An isoleucine on an exposed strand is the landmark of this site on adenine phosphoribosyltransferase from Aphidomorpha. The starting design, a 66-residue minibinder, lays a short strand alongside it and reaches the acidic loops nearby with two helices.

Target sequence: MASTIPLEDNINMLQQYVEYFPDFPKPGILYKDVLSLLSHIDGIKLLEKILKQISDQLRGKVDCIAMLETRGFIFAPILALQLNVPCIPVSKKGNLPGPVIEMSYILEYGEGILTVQLNSITKGQKIFIVDDFLATGGTLEAASKLIEKAGGEIIQGLVLMEKLELEGRKRLNFPMISLMSE

Starting binder: SDDAAYANLSFEQIREILHAARRELLREFRAGLITRRELIDLFAAHIAFLERLNGVIIDMEFTEYY

A model of the two together, with the target as the first chain:
């Protein structure tokens, strides 16, 4: 009958693979390294199972996954295979070949320019957006505006970790799935 | 208020304003004049104000190590 471990229990088990590094990259920061799960085959298998459970909830609702450079690239293809949809990169200017559509935003120490390849998104396409971390929400907001400029409609997104205190969700006009929070 | 003084700014001007605002908010927080919740909210409000007036997106956060 029902032998599947619930999604919430699988997510709770994922926590054991997150490593903590004090004073990185600067003194006073406690860095949560969510990518440490990738160094453990059981962590990778657990992530795949979690993404499968999420994909079952998304079936029929998503046409394409937009994956943010670089850490979103690690997880998006797994979800794409499970949903049987393509995924496309959202990358910094200069990192994608051919003509691109651009979106500028302001960073701590410079200008950010996100790009997506021209014609990689079909008008009206239902887009699921993936990244590793949601903090202020600025990069995800910029990516969402870029995707909309390209003609896509963002229906939902997923991150591995969210910093709840910053309330970055409030900047986004679409729901986010956050596997872990801090 | 004089919103016109804060419109049509370059990215660098916006960044300079936000760095100055963050420095002042951090000083107030460390002096016990505002809470951590207030620090985060006030900085976010500065960002939202400048985003609205200049039609830009800003990805800066409060950090304790500045």
């Amino acid at each position: 009958m029902a032998s599947t471990i619930p999604l919430e229990d699988n997510i709770n088990m994922l926590q054991q693979y997150v490593e903590y590094f004090p004073d990185f990259p600067k003194p006073g920061i406690l860095y949560k390294d969510v990518l440490s799960l990738l160094s453990h085959i059981d962590g990778i298998k657990l992530l795949e199972k979690i993404l499968k459970q999420i994909s079952d909830q998304l079936r029929g609702k998503v046409d394409c996954i937009a994956m943010l450079e670089t850490r979103g690239f690690i997880f998006a293809p797994i979800l794409a295979l499970q949903l049987n949809v393509p995924c496309i990169p959202v990358s910094k200017k200069g990192n994608l070949p051919g003509p691109v559509i651009e979106m500028s935003y302001i960073l701590e120490y410079g200008e950010g320019i996100l790009t997506v390849q021209l014609n990689s998104i079909t008008k009206g396409q239902k887009i699921f957006i993936v990244d590793d971390f949601l903090a202020t929400g600025g990069t995800l907001e910029a990516a969402s505006k870029l995707i909309e400029k390209a003609g896509g409609e963002i229906i939902q997104g997923l991150v591995l970790m969210e910093k709840l205190e910053l309330e970055g969700r409030k900047r986004l006009n679409f729901p986010m799935i956050s596997l872990m929070s801090e | 208020s004089d919103d016109a003084a804060y419109a049509n700014l370059s990215f660098e001007q916006i960044r300079e304003i936000l760095h100055a605002a963050r420095r002042e908010l951090l000083r107030e927080f460390r002096a016990g004049l505002i809470t951590r919740r207030e620090l985060i909210d006030l900085f976010a409000a500065h960002i939202a104000f400048l985003e609205r007036l200049n039609g830009v997106i800003i990805d800066m956060e409060f950090t304790e190590y500045y």

The structures and binding effects here are all computed, and only experiments could confirm them. Each candidate is made from the best design so far, called the parent, and is compared with it.

Candidate 1 combines Phe11→Gln, Arg37→Ser and Ile58→Val in the binder. Phe11, on helix 2, rests against target Ser104, Ile106 and Glu111. Arg37, on helix 3, hydrogen-bonds to the backbone of target Glu165 and forms a salt bridge with Glu167. Ile58, on the strand, touches target Ile106 and bonds through its backbone to Arg171. The predicted effect is negative. Gln11 keeps only Ile106 and Ser37 has no steady partner, while Val58 preserves the old contacts. The losses on the helices are plausible causes, though the changes cannot be separated.

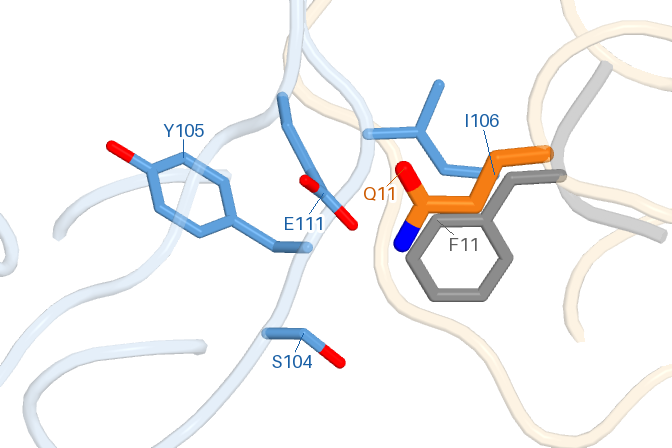
Phe11→Gln, with the old side chain in gray, the new one in orange, and target Ser104, Tyr105, Ile106 and Glu111 in blue. The close-ups each come from a single predicted structure, whose polar contacts are dashed; the text counts only contacts that most of the models share.

Candidate 2 carries Phe11→Leu, Glu51→Pro and Tyr66→His. Phe11 covers the patch around target Ile106, Glu51 on helix 3 pairs with target Arg171 close to Glu141, and the terminal Tyr66 has no steady contact. Here the predicted effect is strongly negative. The binder cannot be placed reliably, so there are no new contacts to read. Proline lacks the backbone NH that a helix uses, which makes it a suspect, but an unproven one.

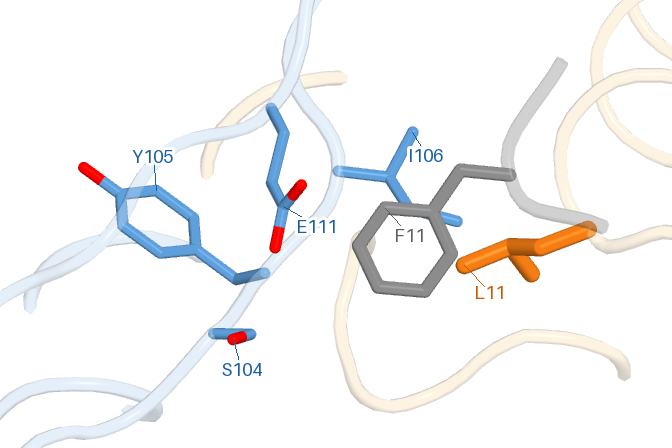
Phe11→Leu, laid onto the parent's pose beside target Ser104, Tyr105, Ile106 and Glu111.

Candidate 3 makes the single change Glu51→Gln. The binder's glutamate has mixed company, attracted by target Arg171 and repelled by target Glu141. The predicted effect is positive, and this becomes the parent. Gln51 holds Arg171 with a hydrogen bond. A neutral amide of about the same size probably relieves enough repulsion to make up for the lost salt bridge.

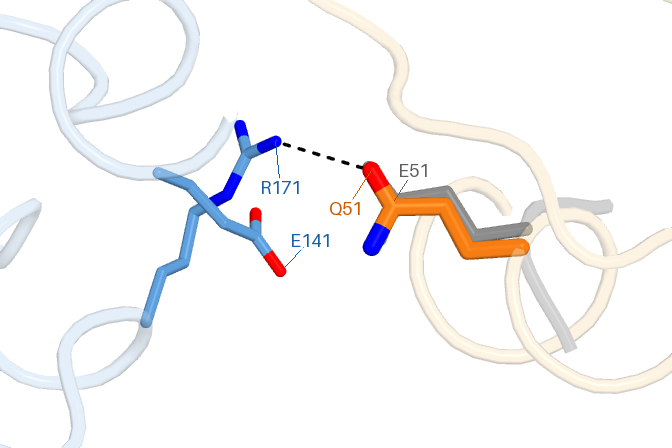
Glu51→Gln with target Glu141 and Arg171.

Candidate 4 tests Tyr66→His alone, at a tail position that only grazes target Ile29 in this parent. The predicted effect is about neutral, so the parent stays. His66 lies against target Glu108 and Tyr109, but contacts made by a mobile chain end may be worth little.

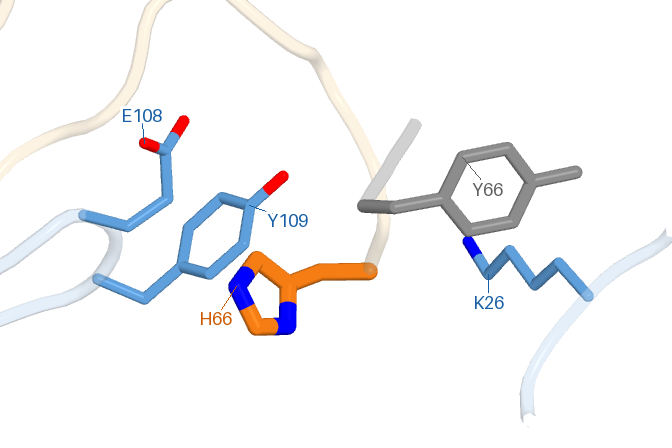
Tyr66→His near target Lys26, Glu108 and Tyr109, with the parent laid onto the new pose.

Candidate 5 is Ile58→Tyr, at the strand residue whose side chain meets target Ile106 and whose backbone bonds to target Arg171. This has a strongly negative predicted effect, and no dependable binding arrangement emerges. Isoleucine is compact and β-branched, which suits a strand, and the much longer tyrosine probably does not fit in its place.

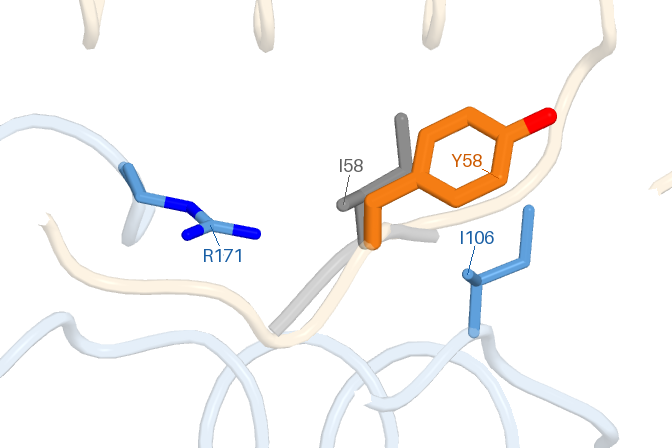
Ile58→Tyr, superimposed on the parent's pose with target Ile106 and Arg171.

Candidate 6 introduces Arg36→Asn on helix 3, where the arginine lies along target Glu165 and forms a salt bridge with it. The predicted effect is negative by a wide margin. Asn36 still hydrogen-bonds to Glu165, which suggests that a short neutral donor is a poor substitute for arginine's charge and reach.

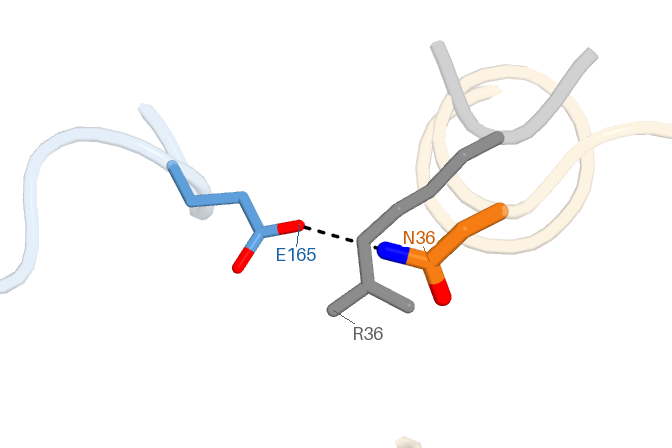
Arg36→Asn next to target Glu165.

Candidate 7 alters both ends of the binder with Ser1→Asp and Tyr65→Asn. Ser1 has no lasting contact, and Tyr65 just brushes target Lys26. Together they have a positive predicted effect, and both are carried forward. Asp1 remains unengaged, Asn65 skims target Lys26 and Ile29, and binder Arg15 picks up packing against target Glu108. These small differences do not really explain the gain.

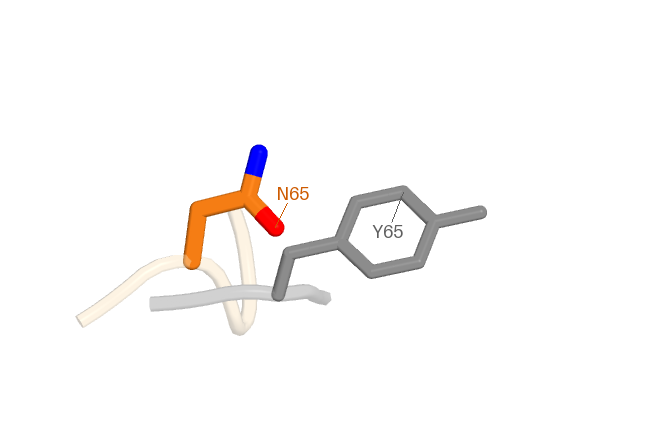
Tyr65→Asn, with no target residue near enough to draw.

Candidate 8 brings together His19→Arg, Asp59→Asn and Glu61→Arg. His19, on helix 2, hydrogen-bonds to target Glu108 and touches Tyr109. Asp59, on the strand, pairs its backbone with target Ile106, sits against Tyr105 and Gly138, and hydrogen-bonds to Thr136 and Thr139. Glu61, in the following loop, touches target Thr136. The predicted effect is large and negative. The binder shifts, Arg19 forms a salt bridge with Glu108, Arg61 stays against Thr136, and Asn59 loses its bond to that threonine. The threonine loop may prefer a carboxylate to an amide, although the other changes could contribute.

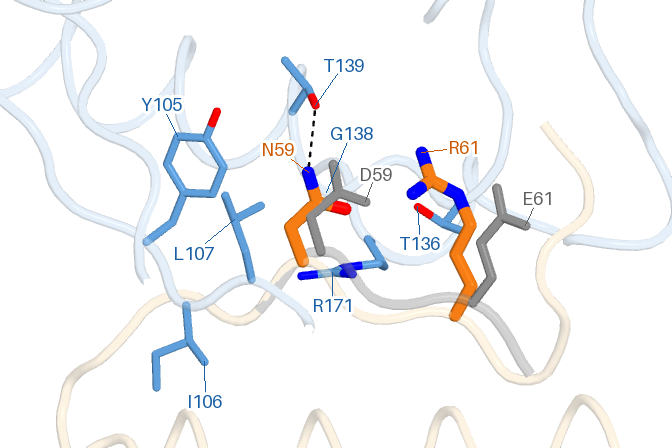
Asp59→Asn and Glu61→Arg among target residues including Tyr105, Thr136, Gly138 and Thr139.

Candidate 9 has Ile40→Ala, Ile58→Gln and Glu64→Tyr. Ile40, on helix 3, leans on target Glu165, and Ile58 engages target Ile106 and Arg171. Glu64, in the tail, bonds to target Tyr109 while touching the like-charged Glu108. A strongly negative predicted effect follows, with no trustworthy placement of the binder. Removing two isoleucines may weaken both the interface and the binder's own packing, but no single change can be blamed.

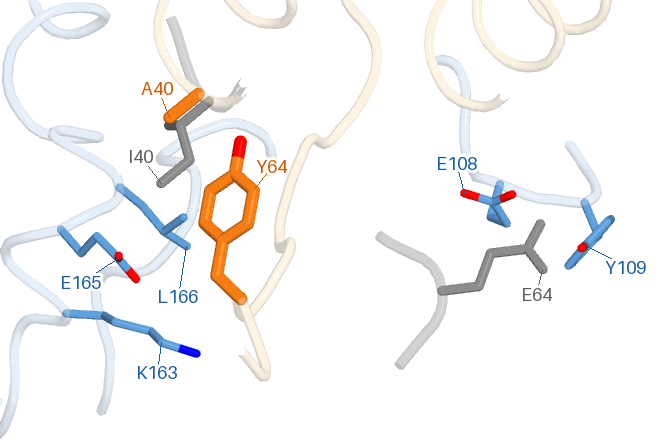
Glu64→Tyr and Ile40→Ala, laid onto the parent's pose with target Glu108, Tyr109, Lys163, Glu165 and Leu166.

Candidate 10 joins Phe11→Val, Arg36→Tyr and Asp59→Ser. In this parent Phe11 spans target Ser104, Tyr105, Ile106 and Glu111, Arg36 pairs with target Glu165, and Asp59 bonds to the target's threonine loop. The predicted effect is heavily negative. Val11 reaches only Ile106, Tyr36 trades the salt bridge for a hydrogen bond, and Ser59 holds Thr139 but not Thr136. The lost charge at position 36 echoes candidate 6 and is probably part of the cost.

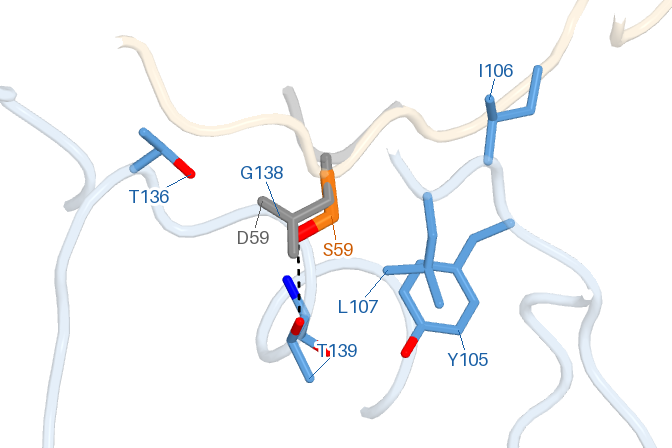
Asp59→Ser with target Tyr105, Ile106, Leu107, Thr136, Gly138 and Thr139.

Candidate 11 pairs Arg15→Thr with Asp59→Val. Arg15 extends from helix 2 to hydrogen-bond with the backbone of target Leu107 and Gly110, while Asp59 bonds to target Thr136 and Thr139. The predicted effect comes out negative. Thr15 hardly reaches the target. Val59 keeps the strand pairing and adds contact with target Leu107, but its side chain cannot hydrogen-bond. The added packing apparently fails to cover the polar contacts lost at both positions.

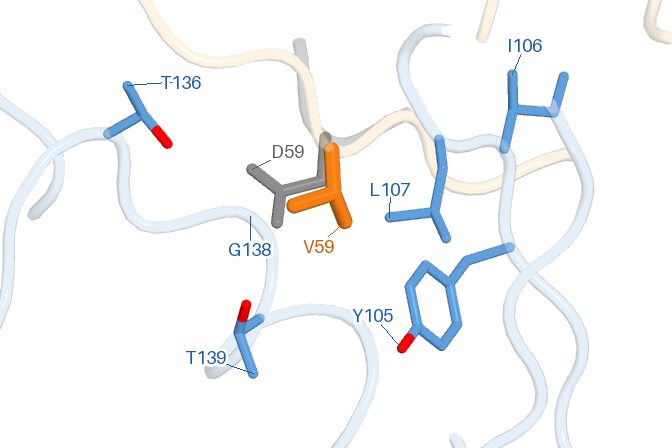
Asp59→Val amid target residues including Ile106, Leu107, Thr136 and Thr139.

Candidate 12 is Thr63→Asn, at a tail residue with no consistent partner on the target. The predicted effect is essentially nil, and the change is not kept. Asn63 finds no partner either, as might be expected when one small polar residue replaces another.

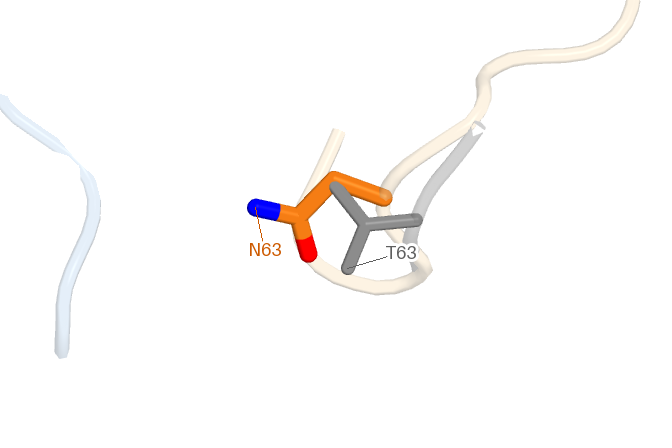
Thr63→Asn, with no target residue within drawing range.

Candidate 13 puts Ile14→Trp on helix 2, where the binder's isoleucine sits against target Ile106. Its predicted effect is sharply negative, and the binding arrangement becomes uncertain. Tryptophan is also hydrophobic, so size and shape are the likely problem. As in candidate 5, there seems to be little spare room around Ile106.

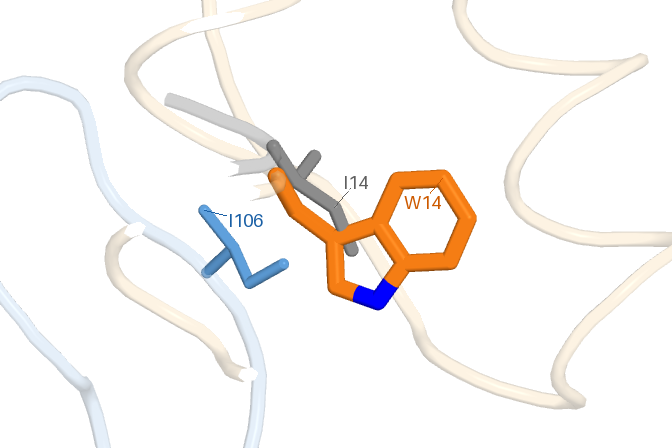
Ile14→Trp, overlaid on the parent's pose next to target Ile106.

Candidate 14 changes neighbours, Asp59→Met and Met60→Arg. Asp59 links the target's strand and threonine loop, and Met60, just past the binder's strand, touches target Glu108. The pair gives a very negative predicted effect, with no reliable model of the complex. Methionine cannot reproduce aspartate's hydrogen bonds, which would fit the other replacements at position 59, though Arg60 may be disruptive too.

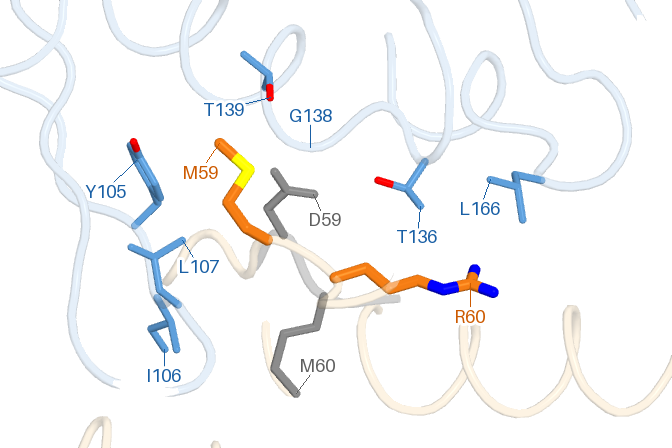
Asp59→Met and Met60→Arg, laid onto the parent's pose near target residues including Ile106, Thr136, Thr139 and Leu166.

Candidate 15 contains Phe11→His, Arg37→Ala and Asp41→Arg. Phe11 lies over target Ile106 and its neighbours, Arg37 holds target Glu165 and Glu167, and Asp41 on helix 3 sits near the like-charged Glu167. On balance the predicted effect is negative. His11 hydrogen-bonds to target Glu111, and Ala37 loses contact. Arg41 takes over the salt bridge to Glu167 but comes close to target Lys170. Moving the arginine one helical turn may be a poor trade, since it gives up a backbone bond and introduces a new repulsion.

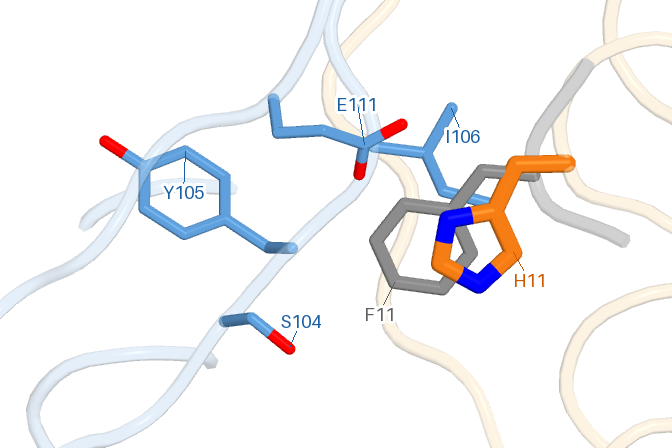
Phe11→His beside target Ser104, Tyr105, Ile106 and Glu111.

Candidate 16 consists of Arg22→Lys, Ile57→Val and Glu61→Asn. Arg22, on helix 2, forms a salt bridge with target Glu108. Ile57 pairs its backbone with target Ile106 and nestles among Tyr105, Glu141, Ala142 and Lys145, while Glu61 touches target Thr136. The predicted effect is roughly neutral, leaving the parent in place. Lys22 keeps the salt bridge, Val57 gives up only Lys145, and Asn61 still meets Thr136, so the chemistry that matters seems to be preserved.

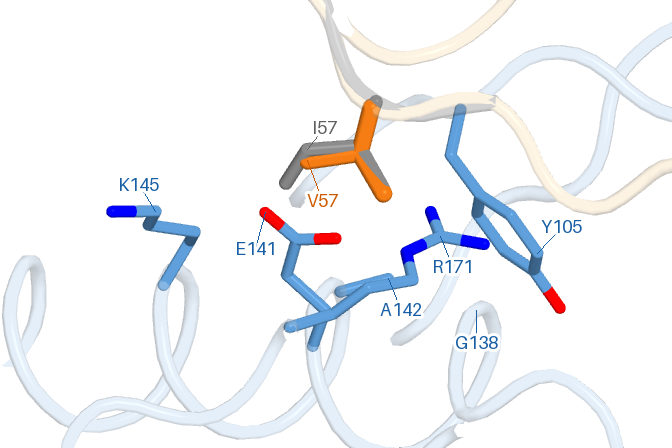
Ile57→Val with target residues including Tyr105, Glu141, Ala142 and Lys145.

Candidate 17 combines Phe11→His, His19→Arg and Leu53→Gln. Phe11 covers the target patch containing Ile106 and Glu111, His19 contacts target Glu108 and Tyr109, and Leu53 on helix 3 has no steady contact. The predicted effect is positive, and all three are kept. His11 stays against Ile106 and hydrogen-bonds to Glu111, Arg19 forms a salt bridge with Glu108, and Gln53 remains unengaged. Binder Arg15 also gains a salt bridge to Glu111. A better match to these glutamates is the likely reason, though no change is isolated. His11 and Arg19 both appeared in rejected candidates, a reminder that a combination's outcome need not apply to each member.

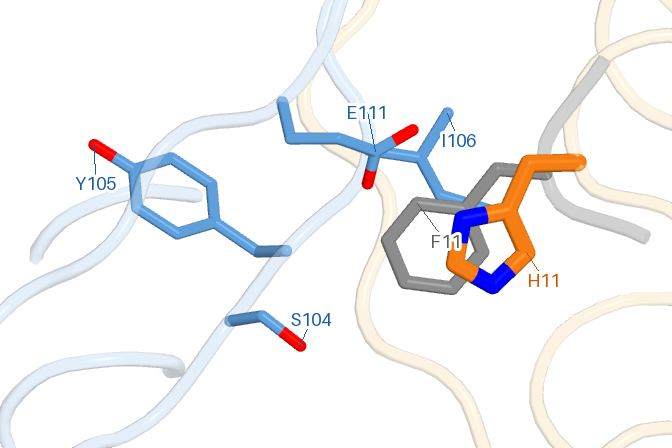
Phe11→His facing target Ser104, Tyr105, Ile106 and Glu111.

Candidate 17 is the best design overall, with a large predicted improvement over the start. It carries Ser1→Asp, Phe11→His, His19→Arg, Glu51→Gln, Leu53→Gln and Tyr65→Asn.

Final binder: DDDAAYANLSHEQIREILRAARRELLREFRAGLITRRELIDLFAAHIAFLQRQNGVIIDMEFTENY

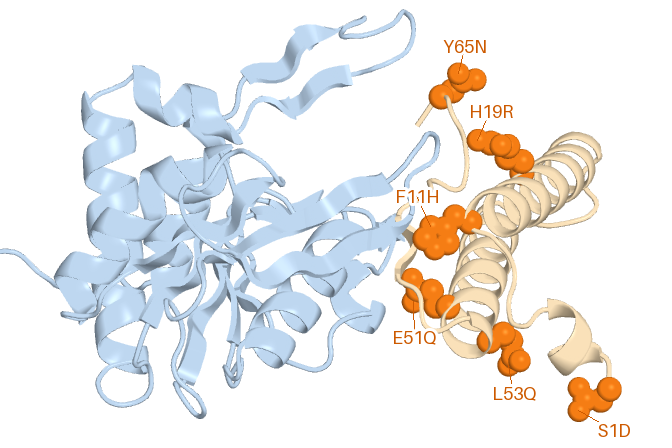
The final complex, with the target in pale blue, the binder in pale orange, and side chains that differ from the start as orange spheres.

For this target, the predictions favor a binder strand that pairs with target Ile106 through positions 57 and 59, with compact hydrophobic side chains at 14, 57 and 58. Valine appears tolerable at 57, whereas large aromatics at 14 or 58 are strongly disfavored. Aspartate is the safest choice at 59, facing target Thr136 and Thr139. Every candidate that replaces it fares worse, although always alongside other changes.

Around that core, the predictions favor long, positively charged side chains facing the target's glutamates: binder positions 15, 19 and 22 toward Glu108 and Glu111, and 36 and 37 toward Glu165 and Glu167. The evidence is cleanest for Arg36. Histidine at 11 offers both packing and a hydrogen bond, and neutral glutamine at 51 suits the mixed charges of target Glu141 and Arg171, bonding to both in the final model. The tail is more forgiving at 63 and 66. The things to avoid are crowding target Ile106, swapping the binder's interface arginines for short neutral residues, and placing an acid beside target Glu141.